The target is Calcium-binding protein P from Bacteroidales, or possibly one domain of it: MTIKQKIAIWSAGLLCSTFISCNETACPLNNTVMAQFNFYRMSEGGTEAIQLLDTLTVTAVGTDSVLINRDVSAQSIQIPLSYARPTDTLSLRYANDNGRVVYDTLIITKESYQQFEAPECPTVTFHQIKAIRSTHRYIDTVQIVNPNIDYNATENFKIVFYTTE

The starting binder is a 114-residue nanobody: QVQLVESGGGLVQAGGSLRLSCAASGSIFDYENVGWYRQAPGKQRELVAAITIMGRLKYADSVKGRFTLSRDNAKNTVYLQMNSLKPEDTAVYYCNVRRRDSYWGQGTQVTVSS

The predicted pose of the binder on its target:
Amino acid sequence: MTIKQKIAIWSAGLLCSTFISCNETACPLNNTVMAQFNFYRMSEGGTEAIQLLDTLTVTAVGTDSVLINRDVSAQSIQIPLSYARPTDTLSLRYANDNGRVVYDTLIITKESYQQFEAPECPTVTFHQIKAIRSTHRYIDTVQIVNPNIDYNATENFKIVFYTTE
Amino acid sequence: QVQLVESGGGLVQAGGSLRLSCAASGSIFDYENVGWYRQAPGKQRELVAAITIMGRLKYADSVKGRFTLSRDNAKNTVYLQMNSLKPEDTAVYYCNVRRRDSYWGQGTQVTVSS
């Protein structure tokens, strides 16, 4: 190999390294957005944050994907919503130590849109919540607190459960 | 419409026992929060015992260890076994089913004489 051939090989190797480095900057590491649900009961002065005493499993109906598997003492859940469907249907399964099982359903209507950050970064899907409703076996009511499902880790929904009080 | 019928009240000497029953129309107790409340003359109605839809039991501190709540879903009936009764337990006892709205029975009188 001539000196000119060695210089050309080293120069080409250096240029490839610089292009690779330029392609990895500026993208956020966290590109996942989740709907945040916090759990409450009704009390004298309004709502009060609680932990569920029962084991919670959350499943996406239609796909049968288990989103939360046997969560114990849950105070909240974070749920990814569908990119493709305008309606998410979630099954909430409550189970106790004695094998008793009770179900509620959440139905969430939203508009989904892609957020474009930069040409070199993957797109992220955000959601705007239009409506939420539920069954009422254990759930008293569900409230939309922040309808924007985006990078902000804020409370999107309150779930208020019945109490024996 | 839910109909609740209480029975089993009466007069009993202190230290005695009574068993209250609450029968409901239909298969409601398997799917609902159920409880017993009592109201003595001149006092506010208070929780005595409750069983949640998930089968968890809650008792007022004044009755723990003396009263036992149970549910027979096949008979749509809830029971309150009251042992070691005291004059302070004298009250009208009400069965309650808690849904979005509360449903109440007419009540059954329990009188404990010294």

The site on the target combines strand residues (Y94, A95, N96, R100, V102, D140, T141) with loop residues (L53, D54, H136 to Y138, Y162 to E165). Numbering runs sequentially along each chain, without an antibody scheme. All structures and binding effects here are predicted from modelled interfaces, not measured. Each candidate is compared with the template, the best design so far, which is initially the starting nanobody.

Candidate 1 changes R to L at position 98 and R to M at position 100, both in CDR3. Predicted binding is weaker. Two positive charges give way to hydrophobic groups, but neither design has a reliable placement on the target, so contacts cannot explain the difference.

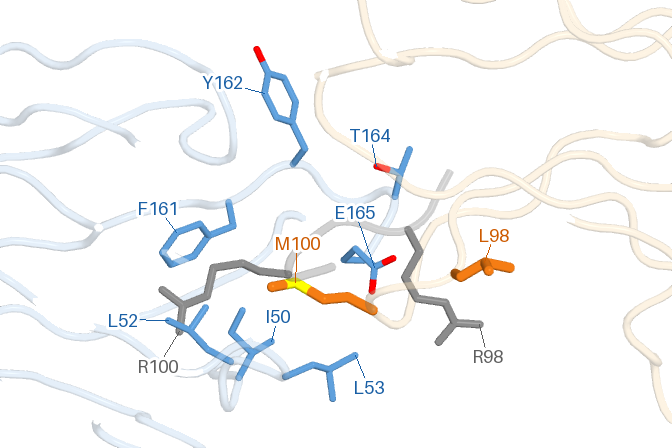
R to L at 98 and R to M at 100 near target Y162, T164 and E165, with the old binder overlaid on the new pose (old side chains gray, new ones orange, target residues blue). Only one of the repeated predictions is pictured each time, with dashes for its possible hydrogen bonds; the text follows the consensus of the predictions, so the two can differ.

Candidate 2 changes E to I at position 32 and N to L at position 33, in CDR1. Predicted affinity rises sharply, and a well-defined complex emerges. Binder I32 rests against target Y138 and Y162, while binder L33 meets target T164. Nonpolar side chains probably suit these rings and the threonine methyl better than polar ones, though the two effects cannot be separated. This becomes the template.

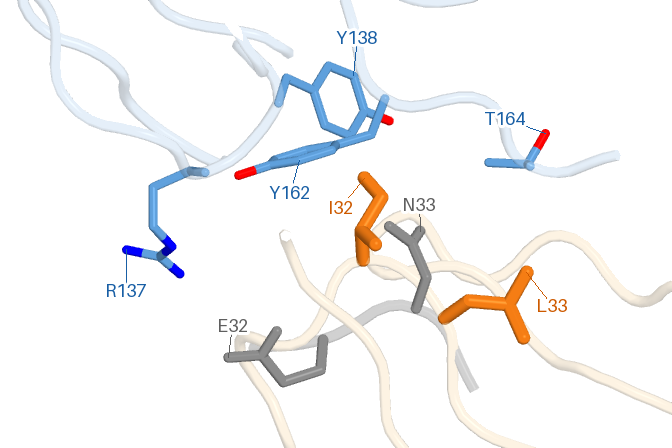
E to I at 32 and N to L at 33, with target Y138, Y162 and T164.

Candidate 3 changes M to Y at position 54 in CDR2 and R to E at position 99 in CDR3. The predicted effect is strongly negative, leaving no dependable pose. In the template, binder M54 nestles among target D54, Y94 to N96, R100, V102 and Y138, where a rigid ring may fit poorly. Binder R99 lies against target Y162 and near R137, so an acid might seem attractive, yet any benefit goes unseen in this pair.

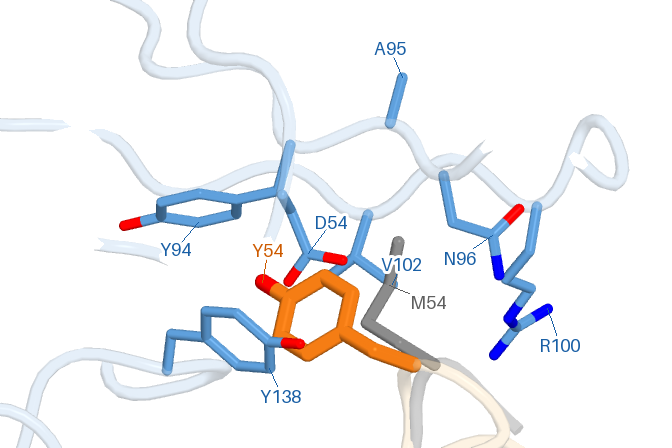
M to Y at 54, overlaid on the template's pose, with target Y94, N96, V102 and Y138.

Candidate 4 changes R to K at position 56, in CDR2. Predicted binding is much weaker, and the placement becomes uncertain. Binder R56 lies along target L53, hydrogen-bonds to its backbone and forms a salt bridge with target D54. Lysine keeps the charge, which suggests that arginine's reach and broad hydrogen-bonding tip matter too.

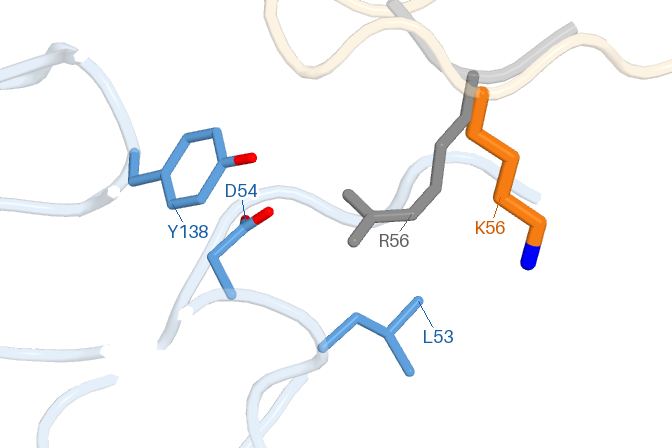
R to K at 56, overlaid on the template's pose, with target L53 and D54.

Candidate 5 changes F to E at position 29 in CDR1 and R to H at position 56. Predicted affinity falls. Binder H56 still touches target L53 and hydrogen-bonds to D54, but the salt bridge is gone. Binder E29 only grazes target R100, to which the F29 backbone was bonded. The nanobody also shifts, drawing its I32 and I53 away from target Y138.

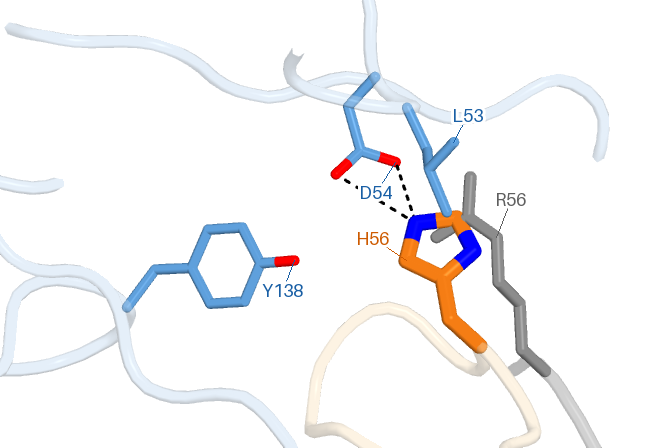
R to H at 56, with target L53, D54 and Y138.

Candidate 6 changes K to Q at position 58 in CDR2 and R to L at position 98. By the model, it is far less likely to bind, and no clear pose remains. In the template, binder K58 and R98 hydrogen-bond to the backbone of target T164 and T163, respectively. Glutamine may be too short to substitute, and leucine's side chain cannot donate a hydrogen bond.

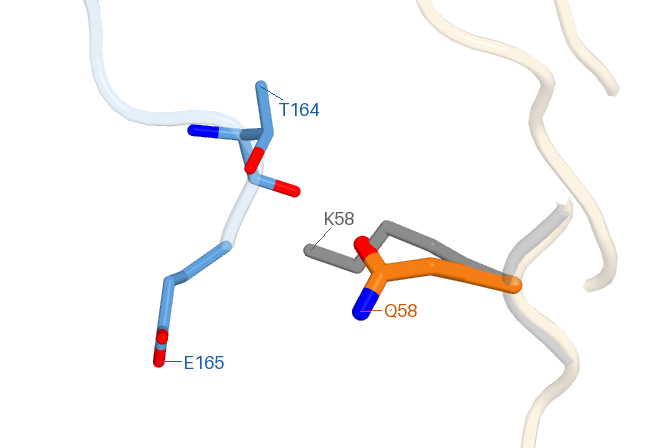
K to Q at 58, overlaid on the template's pose, with target T164 and E165.

Candidate 7 changes I to Y at position 53 and M to R at position 54, in CDR2. The pair is predicted to diminish binding greatly, with no trustworthy placement. Binder I53 had rested on target V102 and Y138, next to binder M54. Putting a hydroxyl and a charge into this snug region may be costly, especially beside positively charged target R100.

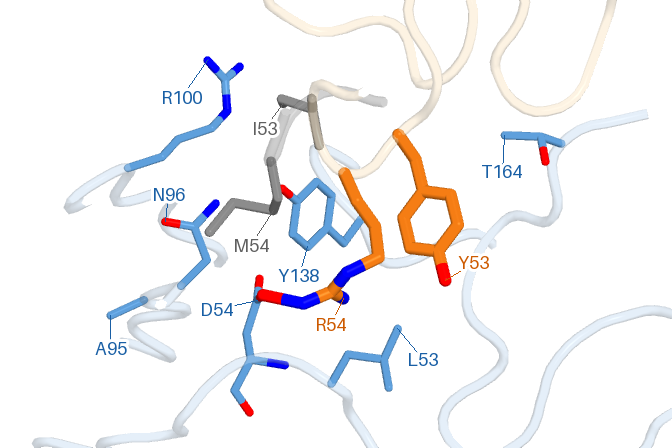
I to Y at 53 and M to R at 54, with target N96, R100 and Y138.

Candidate 8 changes L to I at position 33 and R to I at position 56. Predicted affinity drops steeply, and the pose is unresolved. Isoleucine cannot reproduce the polar bonds from binder R56 to target L53 and D54. Whether altered branching at 33 also disturbs the contact with target T164 is unknown.

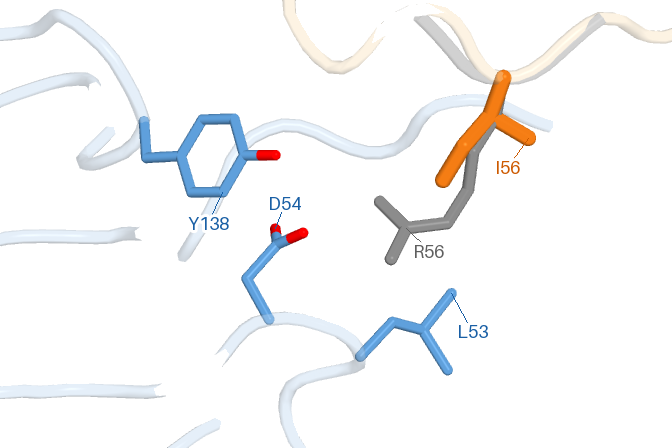
R to I at 56, overlaid on the template's pose, with target L53 and D54.

Candidate 9 changes R to N at both positions 56 and 98. Predicted binding is far weaker, without a settled pose. Asparagine can hydrogen-bond, but it is short and neutral, so it probably cannot replace the arginines' links to target D54 and T163.

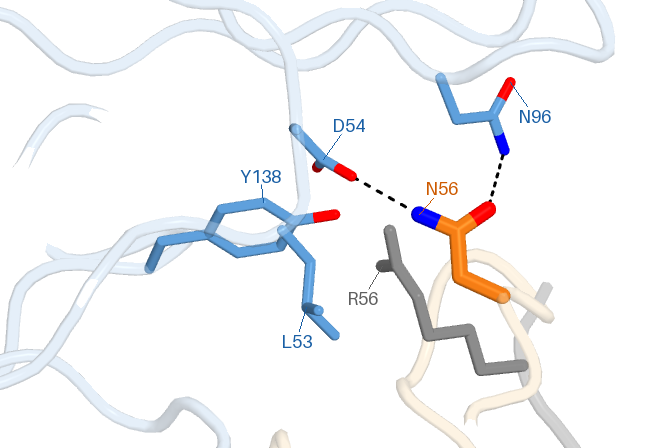
R to N at 56, with target L53, D54 and N96.

Candidate 10 changes D to L at position 30 in CDR1 and R to K at position 99. The predicted effect is positive. Binder K99 keeps the contact with target Y162, gains a hydrogen bond to the target H136 backbone and no longer crowds target R137 with a like charge. These gains may outweigh the losses: binder L30 gives up a salt bridge with target R137, binder L33 leaves target T164, and binder R100 loses a bond to the target D140 backbone. Both mutations enter the template.

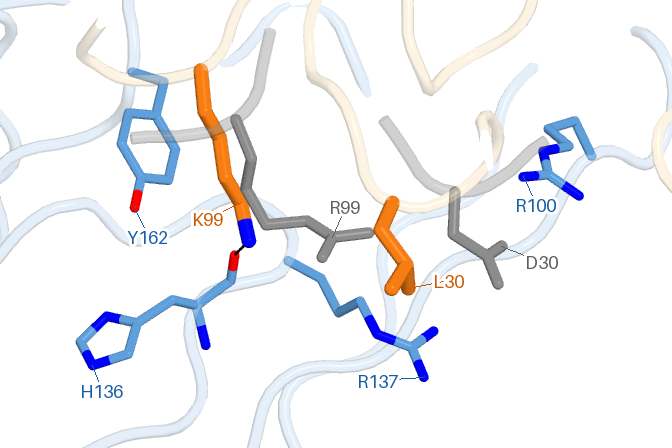
D to L at 30 and R to K at 99, with target H136, R137 and Y162.

Candidate 11 changes I to L at position 53 and R to G at position 98. The model makes it much less likely to bind and cannot place it reliably. Glycine removes the side chain that reaches the target T163 backbone, while leucine reshapes the contact with target V102, R137 and Y138. Either could be responsible.

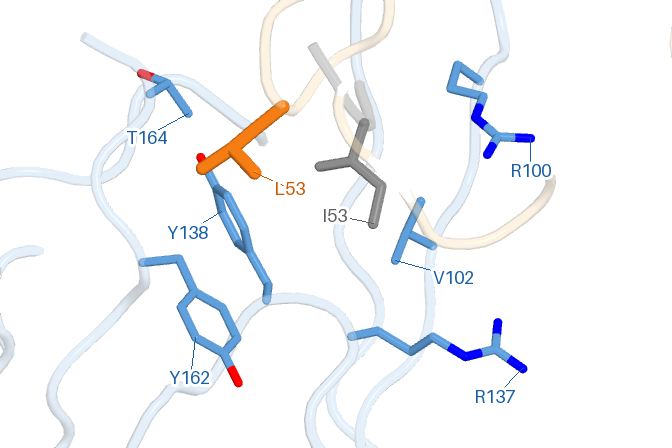
I to L at 53, overlaid on the template's pose, with target V102, R137 and Y138.

Candidate 12 changes K to E at position 58 and R to I at position 98. Predicted affinity falls sharply, and the pose is again uncertain. Neither new side chain can donate a hydrogen bond to the backbone of target T163 or T164, and the acid may also be repelled by target E165.

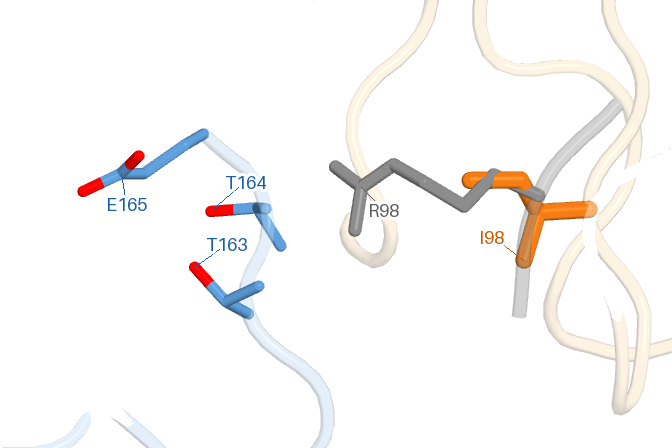
R to I at 98, overlaid on the template's pose, with target T163, T164 and E165.

Candidate 13 changes L back to D at position 30 and R to Y at position 100. Predicted binding is much weaker. Binder D30 forms salt bridges with target R100 and R137, but binder Y100 trades the salt bridge to target D140 for contact with H136. The pose shifts, and binder I32 loses target Y138 and T164. New salt bridges evidently need not make up for a disturbed interface.

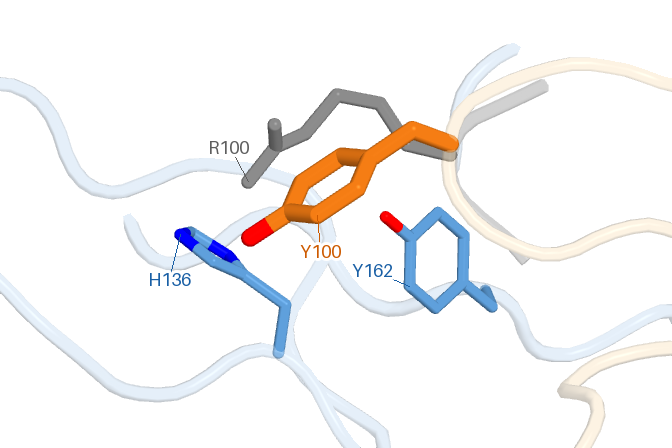
R to Y at 100, with the old binder overlaid on the new pose, near target H136 and Y162.

Candidate 14 changes I to Y at position 32. This is predicted to diminish binding greatly. Binder I32 fits against target Y138, Y162 and T164, whereas Y32 holds no consistent contact. Binder Y31 picks up target V102 and R137, but binder I53, M54 and K58 each lose an interaction. The ring is probably too bulky for this spot.

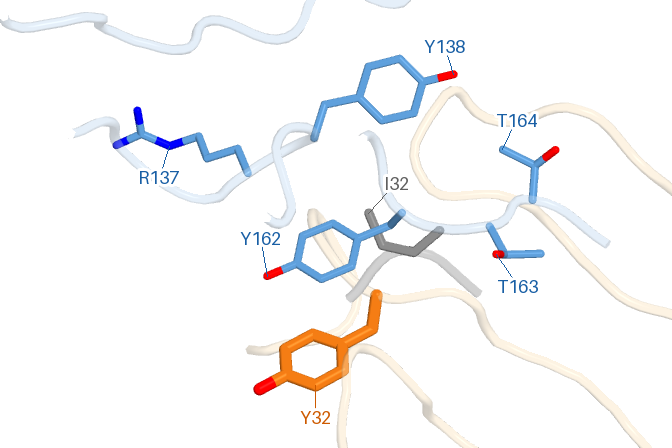
I to Y at 32, with target Y138, Y162 and T164.

Candidate 15 changes R to K at position 100. Predicted affinity is essentially unchanged, so the template keeps arginine. Binder K100 preserves the salt bridge with target D140, suggesting that here, unlike at 56, either long, positive side chain will do.

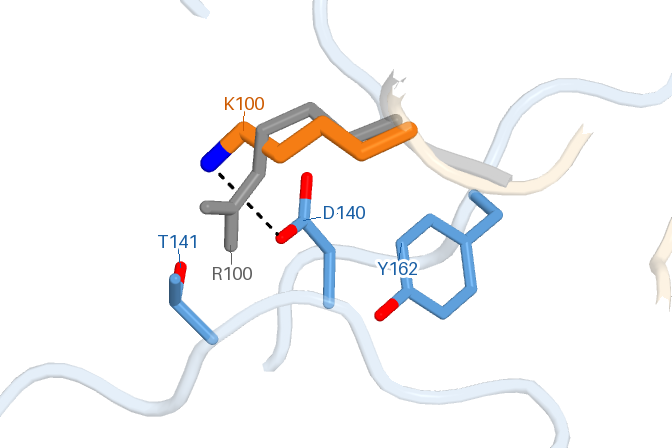
R to K at 100, with target D140, T141 and Y162.

Candidate 16 changes R to K at position 98 and R to H at position 100. The predicted effect is large and negative. Binder K98 merely brushes target T163 and E165, losing the hydrogen bond to the T163 backbone. Binder H100, shorter and usually neutral, offers target D140 a hydrogen bond in place of a salt bridge. Both losses may contribute.

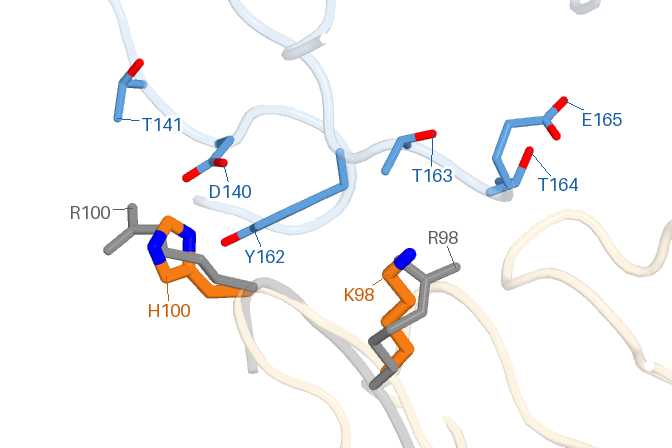
R to K at 98 and R to H at 100, with target D140, T163 and E165.

Candidate 17 changes I to F at position 53. It is predicted to boost binding and becomes the template. Binder F53 touches target V102, R137 and Y138, as isoleucine did. Its backbone bond to target R100 disappears, while the binder L30 backbone gains one to target R137. The broad ring may fill this surface better; the earlier tyrosine here came with a mutation at 54, so it is no clean test of an aromatic.

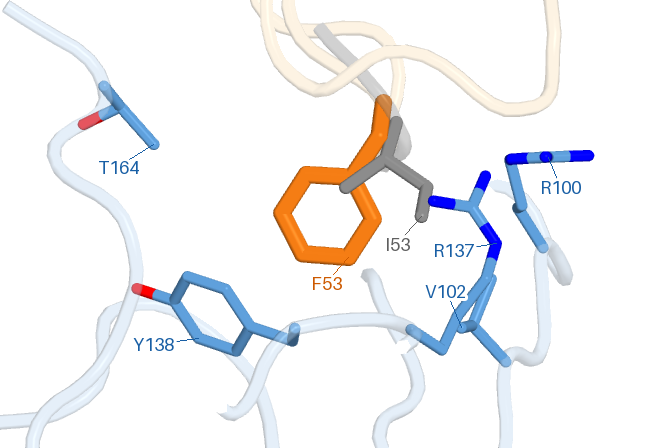
I to F at 53, with target V102, R137 and Y138.

The best design overall is candidate 17, with far stronger predicted binding than the start. It carries D to L at 30, E to I at 32, N to L at 33, I to F at 53 and R to K at 99.

Its sequence is: QVQLVESGGGLVQAGGSLRLSCAASGSIFLYILVGWYRQAPGKQRELVAAITFMGRLKYADSVKGRFTLSRDNAKNTVYLQMNSLKPEDTAVYYCNVRKRDSYWGQGTQVTVSS

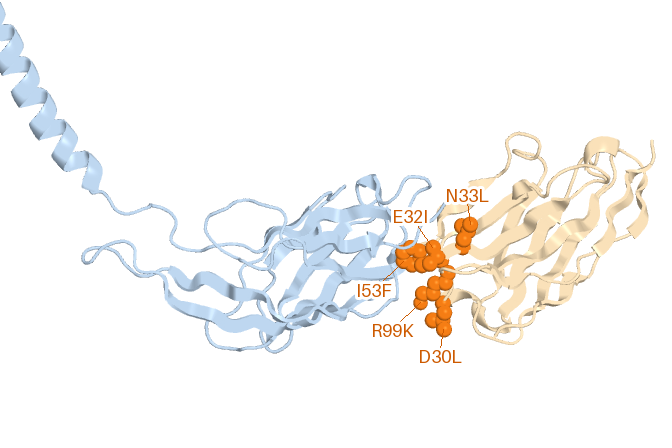
The final complex, with the target pale blue, the binder pale orange and side chains that differ from the start as orange spheres.

For this target, the predictions favor a hydrophobic center ringed by long, positive side chains. The center needs a compact aliphatic residue at binder position 32 against target Y138, Y162 and T164, and phenylalanine at 53 against target V102, R137 and Y138. Binder M54 appears worth keeping beside target Y94 to N96. The leucines at binder positions 30 and 33 arrived in pairs of mutations, so their own value is uncertain.

Around that center, the model favors binder R56 for target L53 and D54, binder R or K at 100 for target D140, and binder K58, R98 and K99 for the backbone of target T164, T163 and H136, respectively. The evidence for those last three comes only from paired mutations. The predictions argue against tyrosine at 32, against replacing R56 even with lysine, and against exchanging the outer positive residues for short, neutral or acidic ones.